# Nanobody mutations against a fungal thioesterase domain

The target is a fungal thioesterase domain-containing protein: MPRLVFLVQNRLGSVHGGLLATVVDMGGSLALASKGLFATGVSTDINISYISGAKQNEIISVDARCDKLGKTLAFTSVEMTCNGKLVALGRHNKFVAQAYSHPENEIGKK

The starting nanobody, numbered sequentially like the target: QVQLAESGGGLVQAGGSLRLSCAASGRTYQTLIMGWFRQAPGKERDFVAGIIVSNGSTYYADSVKGRFTITRDNYKNTLYLQMDSLKPEDTAVYYCKGIYLDQDELKLLYVWGQGTLVTVSS

In silico complex, binder last:
Amino acid sequence: MPRLVFLVQNRLGSVHGGLLATVVDMGGSLALASKGLFATGVSTDINISYISGAKQNEIISVDARCDKLGKTLAFTSVEMTCNGKLVALGRHNKFVAQAYSHPENEIGKK
Amino acid sequence: QVQLAESGGGLVQAGGSLRLSCAASGRTYQTLIMGWFRQAPGKERDFVAGIIVSNGSTYYADSVKGRFTITRDNYKNTLYLQMDSLKPEDTAVYYCKGIYLDQDELKLLYVWGQGTLVTVSS
Repeated sequence: MPRLVFLVQNRLGSVHGGLLATVVDMGGSLALASKGLFATGVSTDINISYISGAKQNEIISVDARCDKLGKTLAFTSVEMTCNGKLVALGRHNKFVAQAYSHPENEIGKK
Repeated sequence: QVQLAESGGGLVQAGGSLRLSCAASGRTYQTLIMGWFRQAPGKERDFVAGIIVSNGSTYYADSVKGRFTITRDNYKNTLYLQMDSLKPEDTAVYYCKGIYLDQDELKLLYVWGQGTLVTVSS
């Protein structure tokens, strides 16, 4: 199961909701790029479950994966941890039908 | 800012091999995905191969599976494409692409190289 992991620094005193939304959005785009869809579609749904906090300046590990890549819709998930503790879970669904015609993409074309 | 520079292109006979290199320079960002693309004359730019830096997983376009191998030297920050069993239809300008995290702005940076020409003669 292909996964992409990256690290972000929590620069605020608590895990800010804007940080989480941005990370889940980036995770979805990266998950699709890991399947060859580098020019991704538009977000149709972003859902975030806040599990626990993190201290200022702690490093959050972000694990992104593509759960399903269909012709019209793609489904991605993001798991965020800090020091082994679950911080947040995200779901990021995308409309990808138009992205397949983008010249930088391979999936389903040529 | 990151700059990518490809090298190793040239003229080769069908059935031959070439190895492309892509050197990254400039400001250091967290590297997430690196890949190769190609653009044949009169055609759009197509994906060739990619590598996920965090775990080393590789993936390929169907047209090059079993013939091309993508690798990355993390120490030298250099991406490679070994191209074996070349065919005339592999003739194209080959581009390196990187996806980086700008942690200060919390956004993804998409960076292209300038390209290197590969010509496969029959």

All structures here are modeled, so every binding effect is a prediction rather than a measurement.

## 1. Position 33

Problem: Does tryptophan in place of the binder's Ile33 reduce affinity?

Solution: Yes, predicted affinity decreases. This CDR1 isoleucine rests against target Leu4, Ala33, Ser34 and Phe38. Tryptophan keeps only the last two, and neighboring contacts shift, suggesting that the ring is too bulky.

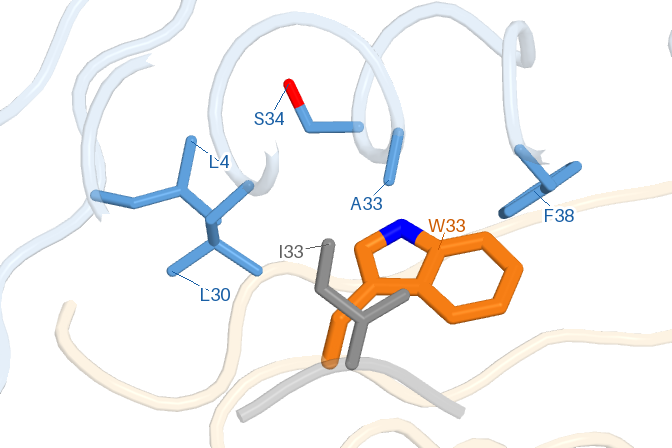
Tryptophan (orange) in place of Ile33 (gray), with target Leu4, Ala33, Ser34 and Phe38 (blue). Throughout, dashed lines are the polar contacts of just the one model drawn; the text follows the consensus of the predictions, so the two can differ.

## 2. Position 108

Problem: Should glutamine in place of Leu108 bind worse than the incumbent, our best design so far?

Solution: Yes, it is expected to bind worse. This CDR3 leucine covers target Met26 and Leu30, a greasy helical surface that probably suits a polar amide poorly. The variant cannot be placed reliably.

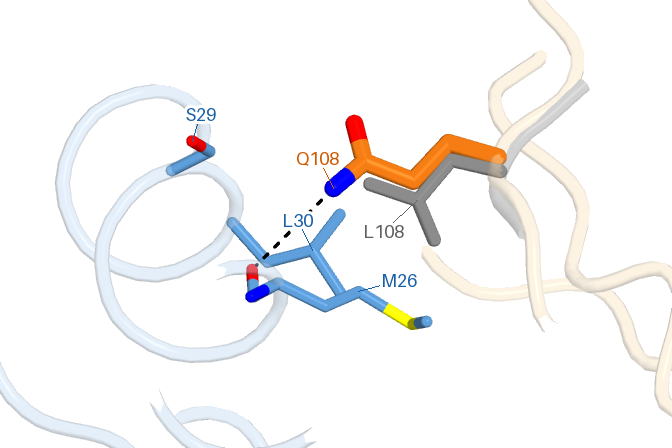
Glutamine in place of Leu108, with target Met26, Ser29 and Leu30.

## 3. Position 59

Problem: What's the verdict on leucine in place of Tyr59?

Solution: Unfavorable: weaker predicted binding. The CDR2 tyrosine hydrogen-bonds to the backbone of target Ala33 and lies against Ser34, Lys35 and Gly36. Leucine, shorter and lacking a hydroxyl, reaches only Lys35.

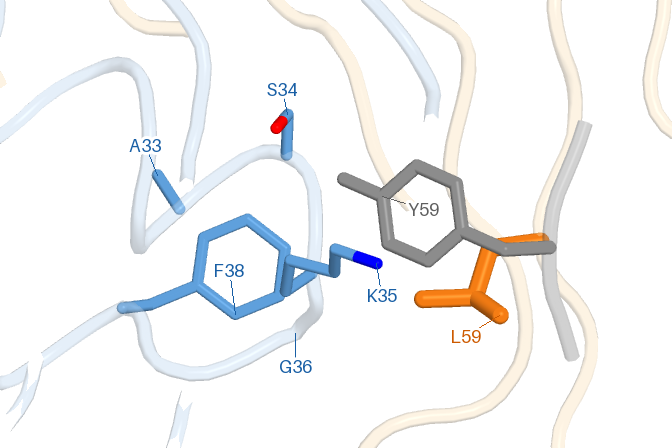
Leucine in place of Tyr59, with target Ala33 through Gly36.

## 4. Positions 32 and 106

Problem: With tyrosine in place of Leu32 and isoleucine in place of Leu106, binding matches the incumbent's. True or false?

Solution: False; predicted binding is far worse. Leu32 in CDR1 meets target Phe6 and Leu30, while Leu106 in CDR3 meets target Val8, Leu19, Thr22 and Met26. No dependable pose emerges, and this step cannot separate the mutations.

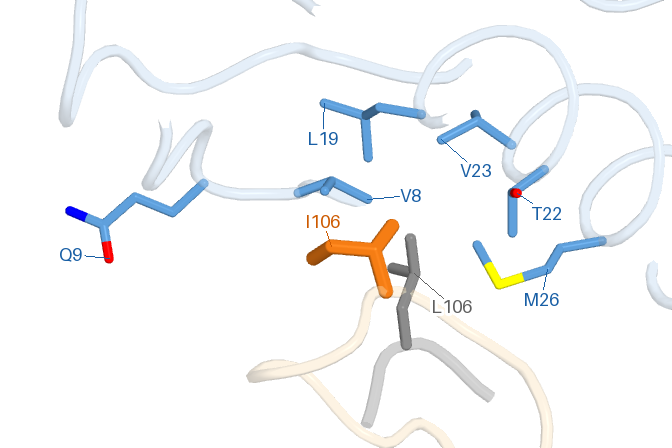
Isoleucine in place of Leu106, with target Val8, Leu19, Thr22 and Met26.

## 5. Positions 59 and 108

Problem: Is the interaction reinforced by asparagine in place of Tyr59 with phenylalanine in place of Leu108?

Solution: No, it is predicted to be undermined. Phenylalanine adds target Phe6 to leucine's contacts, but asparagine trades all of tyrosine's for a hydrogen bond to the backbone of target Lys35. Either mutation could be responsible.

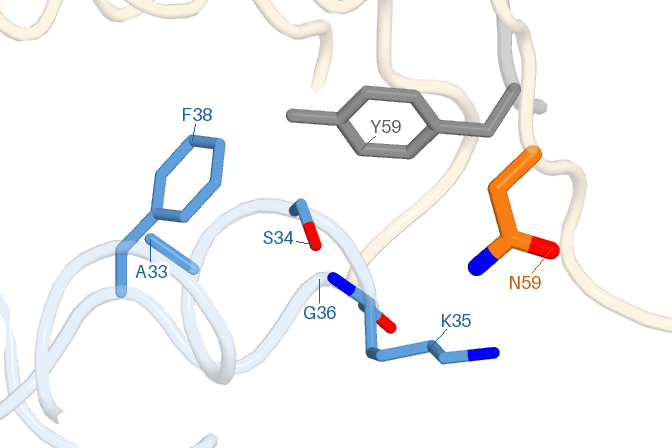
Asparagine in place of Tyr59, with target Ala33 through Gly36.

## 6. Positions 52 and 103

Problem: Does affinity fall with glutamine in place of Ile52 and tyrosine in place of Gln103?

Solution: Yes, predicted affinity falls sharply. Ile52 in CDR2 touches target Leu4 and Ser34; Gln103 in CDR3 touches target Val8 and Gln9. Added polarity or added bulk might interfere, but the variant's pose is too uncertain to tell.

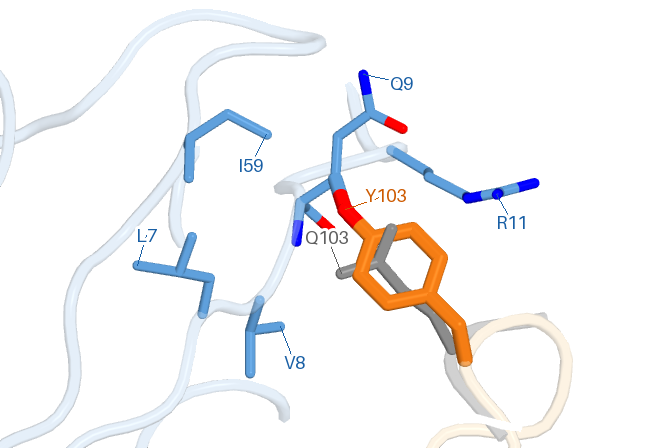
Tyrosine in place of Gln103, with target Val8, Gln9 and Arg11.

## 7. Position 33

Problem: Should leucine in place of Ile33 bind worse than the incumbent?

Solution: Yes, it is expected to bind worse. Leucine keeps target Leu4, Ala33 and Ser34 but misses Phe38. The two side chains are isomers, so shape probably matters beyond hydrophobicity.

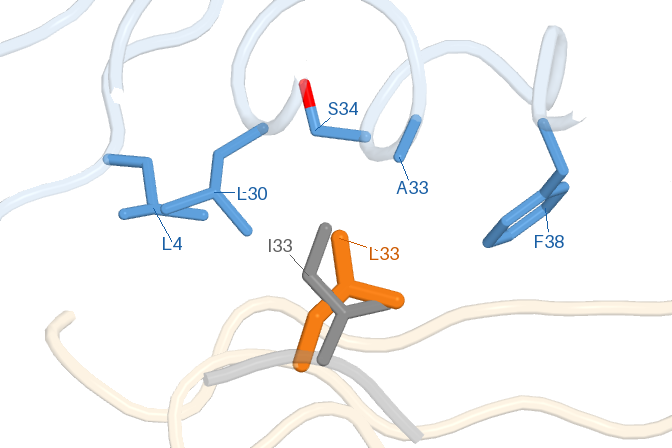
Leucine in place of Ile33, with target Leu4, Ala33, Ser34 and Phe38.

## 8. Position 101

Problem: What's the verdict on phenylalanine in place of Leu101?

Solution: Favorable: stronger predicted binding. This CDR3 leucine reaches only target Met26, whereas the ring also reaches Phe6 and Val8, plausibly filling the nonpolar space between helix and strand. Although binder Leu106 loses target Val8 and Thr22, this variant becomes the incumbent.

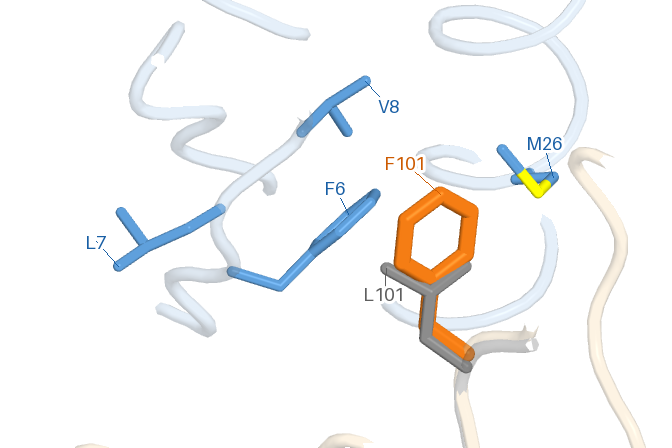
Phenylalanine in place of Leu101, with target Phe6, Val8 and Met26.

## 9. Position 54

Problem: With valine in place of Ser54, binding matches the incumbent's. True or false?

Solution: False; predicted binding is far worse. This CDR2 serine hydrogen-bonds to the backbone of target Val5. Valine still touches that residue but cannot make the bond, though this alone need not explain so large a drop.

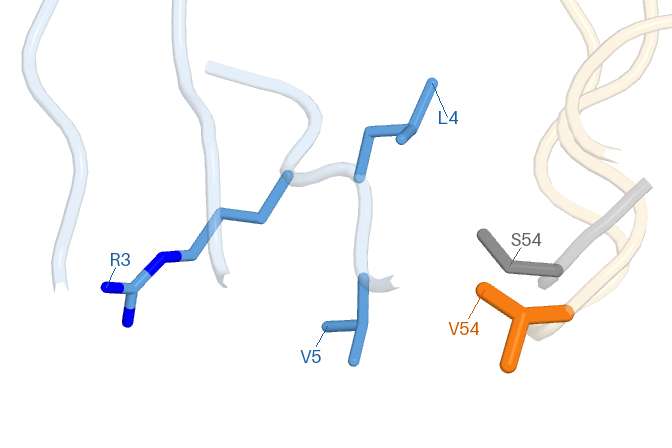
Valine in place of Ser54, with target Arg3, Leu4 and Val5.

## 10. Position 104

Problem: Is the interaction reinforced by glycine in place of Asp104?

Solution: No, it is predicted to stay much as is. The CDR3 aspartate forms a salt bridge with target Arg11, which glycine hardly grazes. Perhaps water competes for these charges, leaving the bridge little net value. The incumbent keeps Asp104.

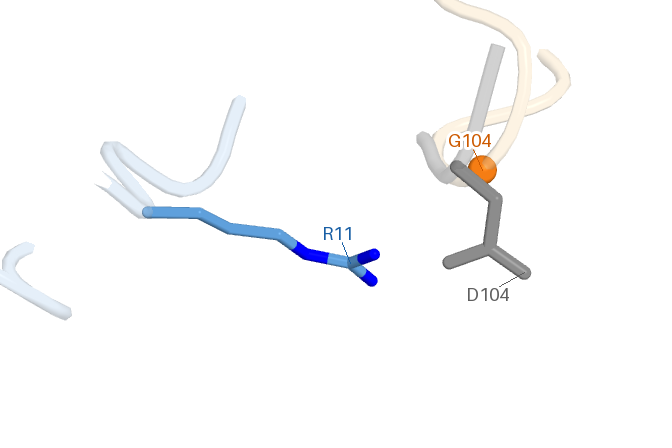
Glycine in place of Asp104, with target Arg11.

## 11. Positions 54 and 57

Problem: Does affinity fall with valine in place of Ser54 and threonine in place of Ser57?

Solution: Yes, predicted affinity decreases. Valine loses serine's hydrogen bond and only brushes target Val5, while neither residue at CDR2 position 57 makes a lasting contact. Binder Gln30 also stops packing against target Phe6 and Leu7.

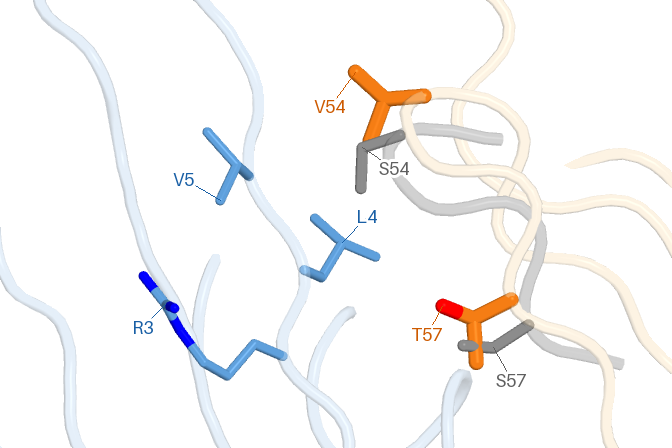
Valine in place of Ser54 and threonine in place of Ser57, with target Arg3, Leu4 and Val5.

## 12. Position 32

Problem: Should tyrosine in place of Leu32, on its own, bind worse than the incumbent?

Solution: Yes, it is expected to bind far worse, and no trustworthy pose emerges. The space beside target Phe6 and Leu30 may be too tight for tyrosine, which could also explain step 4.

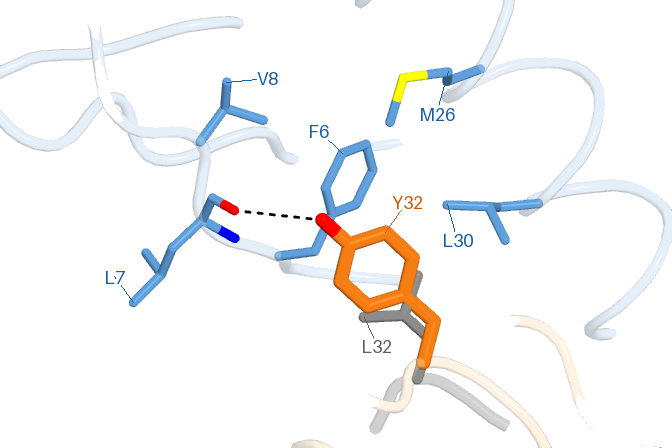
Tyrosine in place of Leu32, with target Phe6 and Leu30.

## 13. Positions 101 and 104

Problem: What's the verdict on leucine in place of Phe101 with glutamate in place of Asp104?

Solution: Unfavorable: weaker predicted binding. Leucine gives up target Phe6 and Val8, and glutamate, despite its charge, loses the bridge to target Arg11. Steps 8 and 10 suggest that losing the ring matters more.

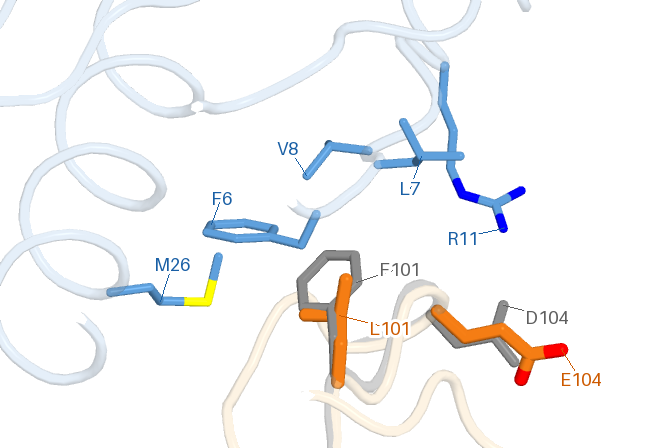
Leucine in place of Phe101 and glutamate in place of Asp104, with target Phe6, Val8, Arg11 and Met26.

## 14. Positions 32 and 106

Problem: With threonine in place of Leu32 and valine in place of Leu106, binding matches the incumbent's. True or false?

Solution: False; predicted binding is better. Threonine keeps target Leu30 but loses Phe6, and valine only skims target Leu19, which leucine contacted. Binder Ile33 and Ile99 now reach target Leu30, so smaller side chains may allow closer seating. Neither mutation earns separate credit; both join the incumbent.

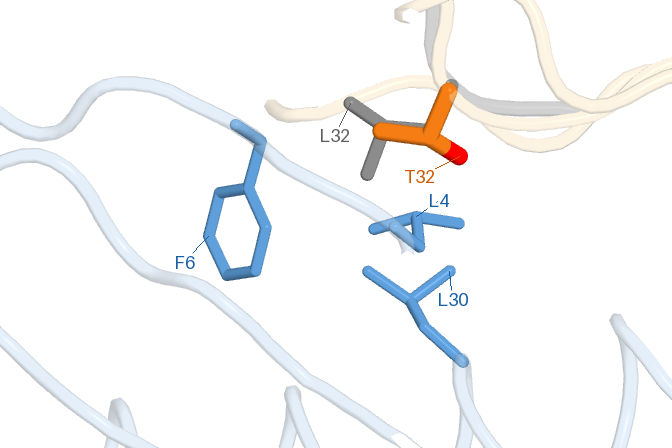
Threonine in place of Leu32, with target Leu4, Phe6 and Leu30.

## 15. Position 54

Problem: Is the interaction reinforced by tyrosine in place of Ser54?

Solution: No, predicted binding hardly changes. Tyrosine gives up the hydrogen bond but lies against target Val5 and Leu7, perhaps an even trade. The incumbent stands.

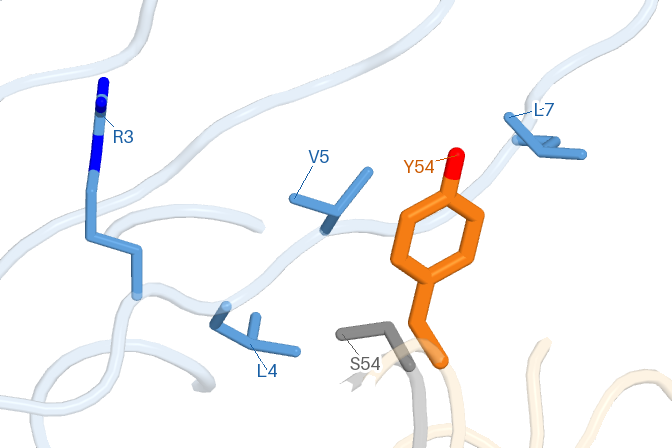
Tyrosine in place of Ser54, with target Val5 and Leu7.

## 16. Position 54

Problem: Does valine in place of Ser54 reduce the current incumbent's affinity?

Solution: No, predicted affinity increases, and valine stays. It again lacks serine's bond but now touches target Leu4 as well as Val5, while binder Asn55 gains a hydrogen bond to the backbone of target Leu4. Only positions 32 and 106 differ from step 9, so they apparently let CDR2 settle differently.

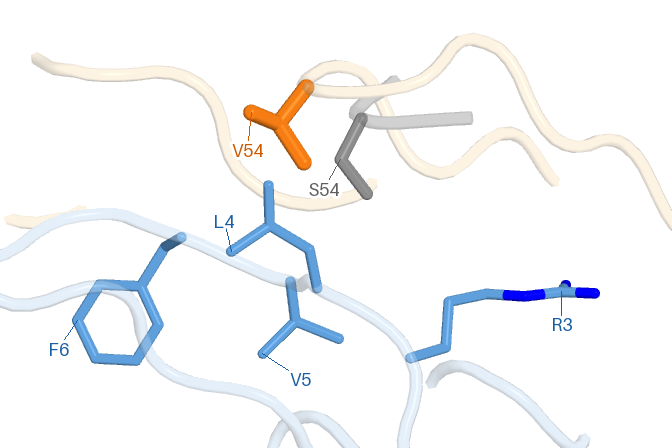
Valine in place of Ser54, with target Arg3 through Phe6.

## What this target wants

The best design overall carries Thr32, Val54, Phe101 and Val106: QVQLAESGGGLVQAGGSLRLSCAASGRTYQTTIMGWFRQAPGKERDFVAGIIVVNGSTYYADSVKGRFTITRDNYKNTLYLQMDSLKPEDTAVYYCKGIYFDQDEVKLLYVWGQGTLVTVSS

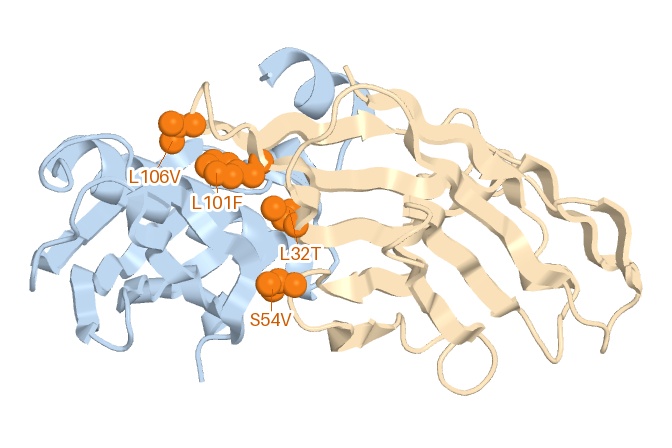
The final complex, with the target pale blue, the binder pale orange and the mutated side chains as orange spheres.

This design is predicted to bind far better than the start, with a confidently modeled interface.

The predictions favor nonpolar cover for target Phe6, Val8, Met26 and Leu30, supplied by an aromatic ring at binder position 101 and leucine at 108. They favor isoleucine at 33, which joins binder Phe37, Phe47 and Ile99 around target Phe38, and tyrosine at 59 to reach the target's Ala33 backbone. Smaller residues at 32 and 106 are favored together, and valine at 54 only alongside them. The salt bridge from binder Asp104 appears dispensable.

The predictions argue against tyrosine at 32, tryptophan or leucine at 33, leucine at 59, glutamine at 108, and glutamine at 52 paired with tyrosine at 103. A rejected mutation can still deserve another try once the rest of the interface changes.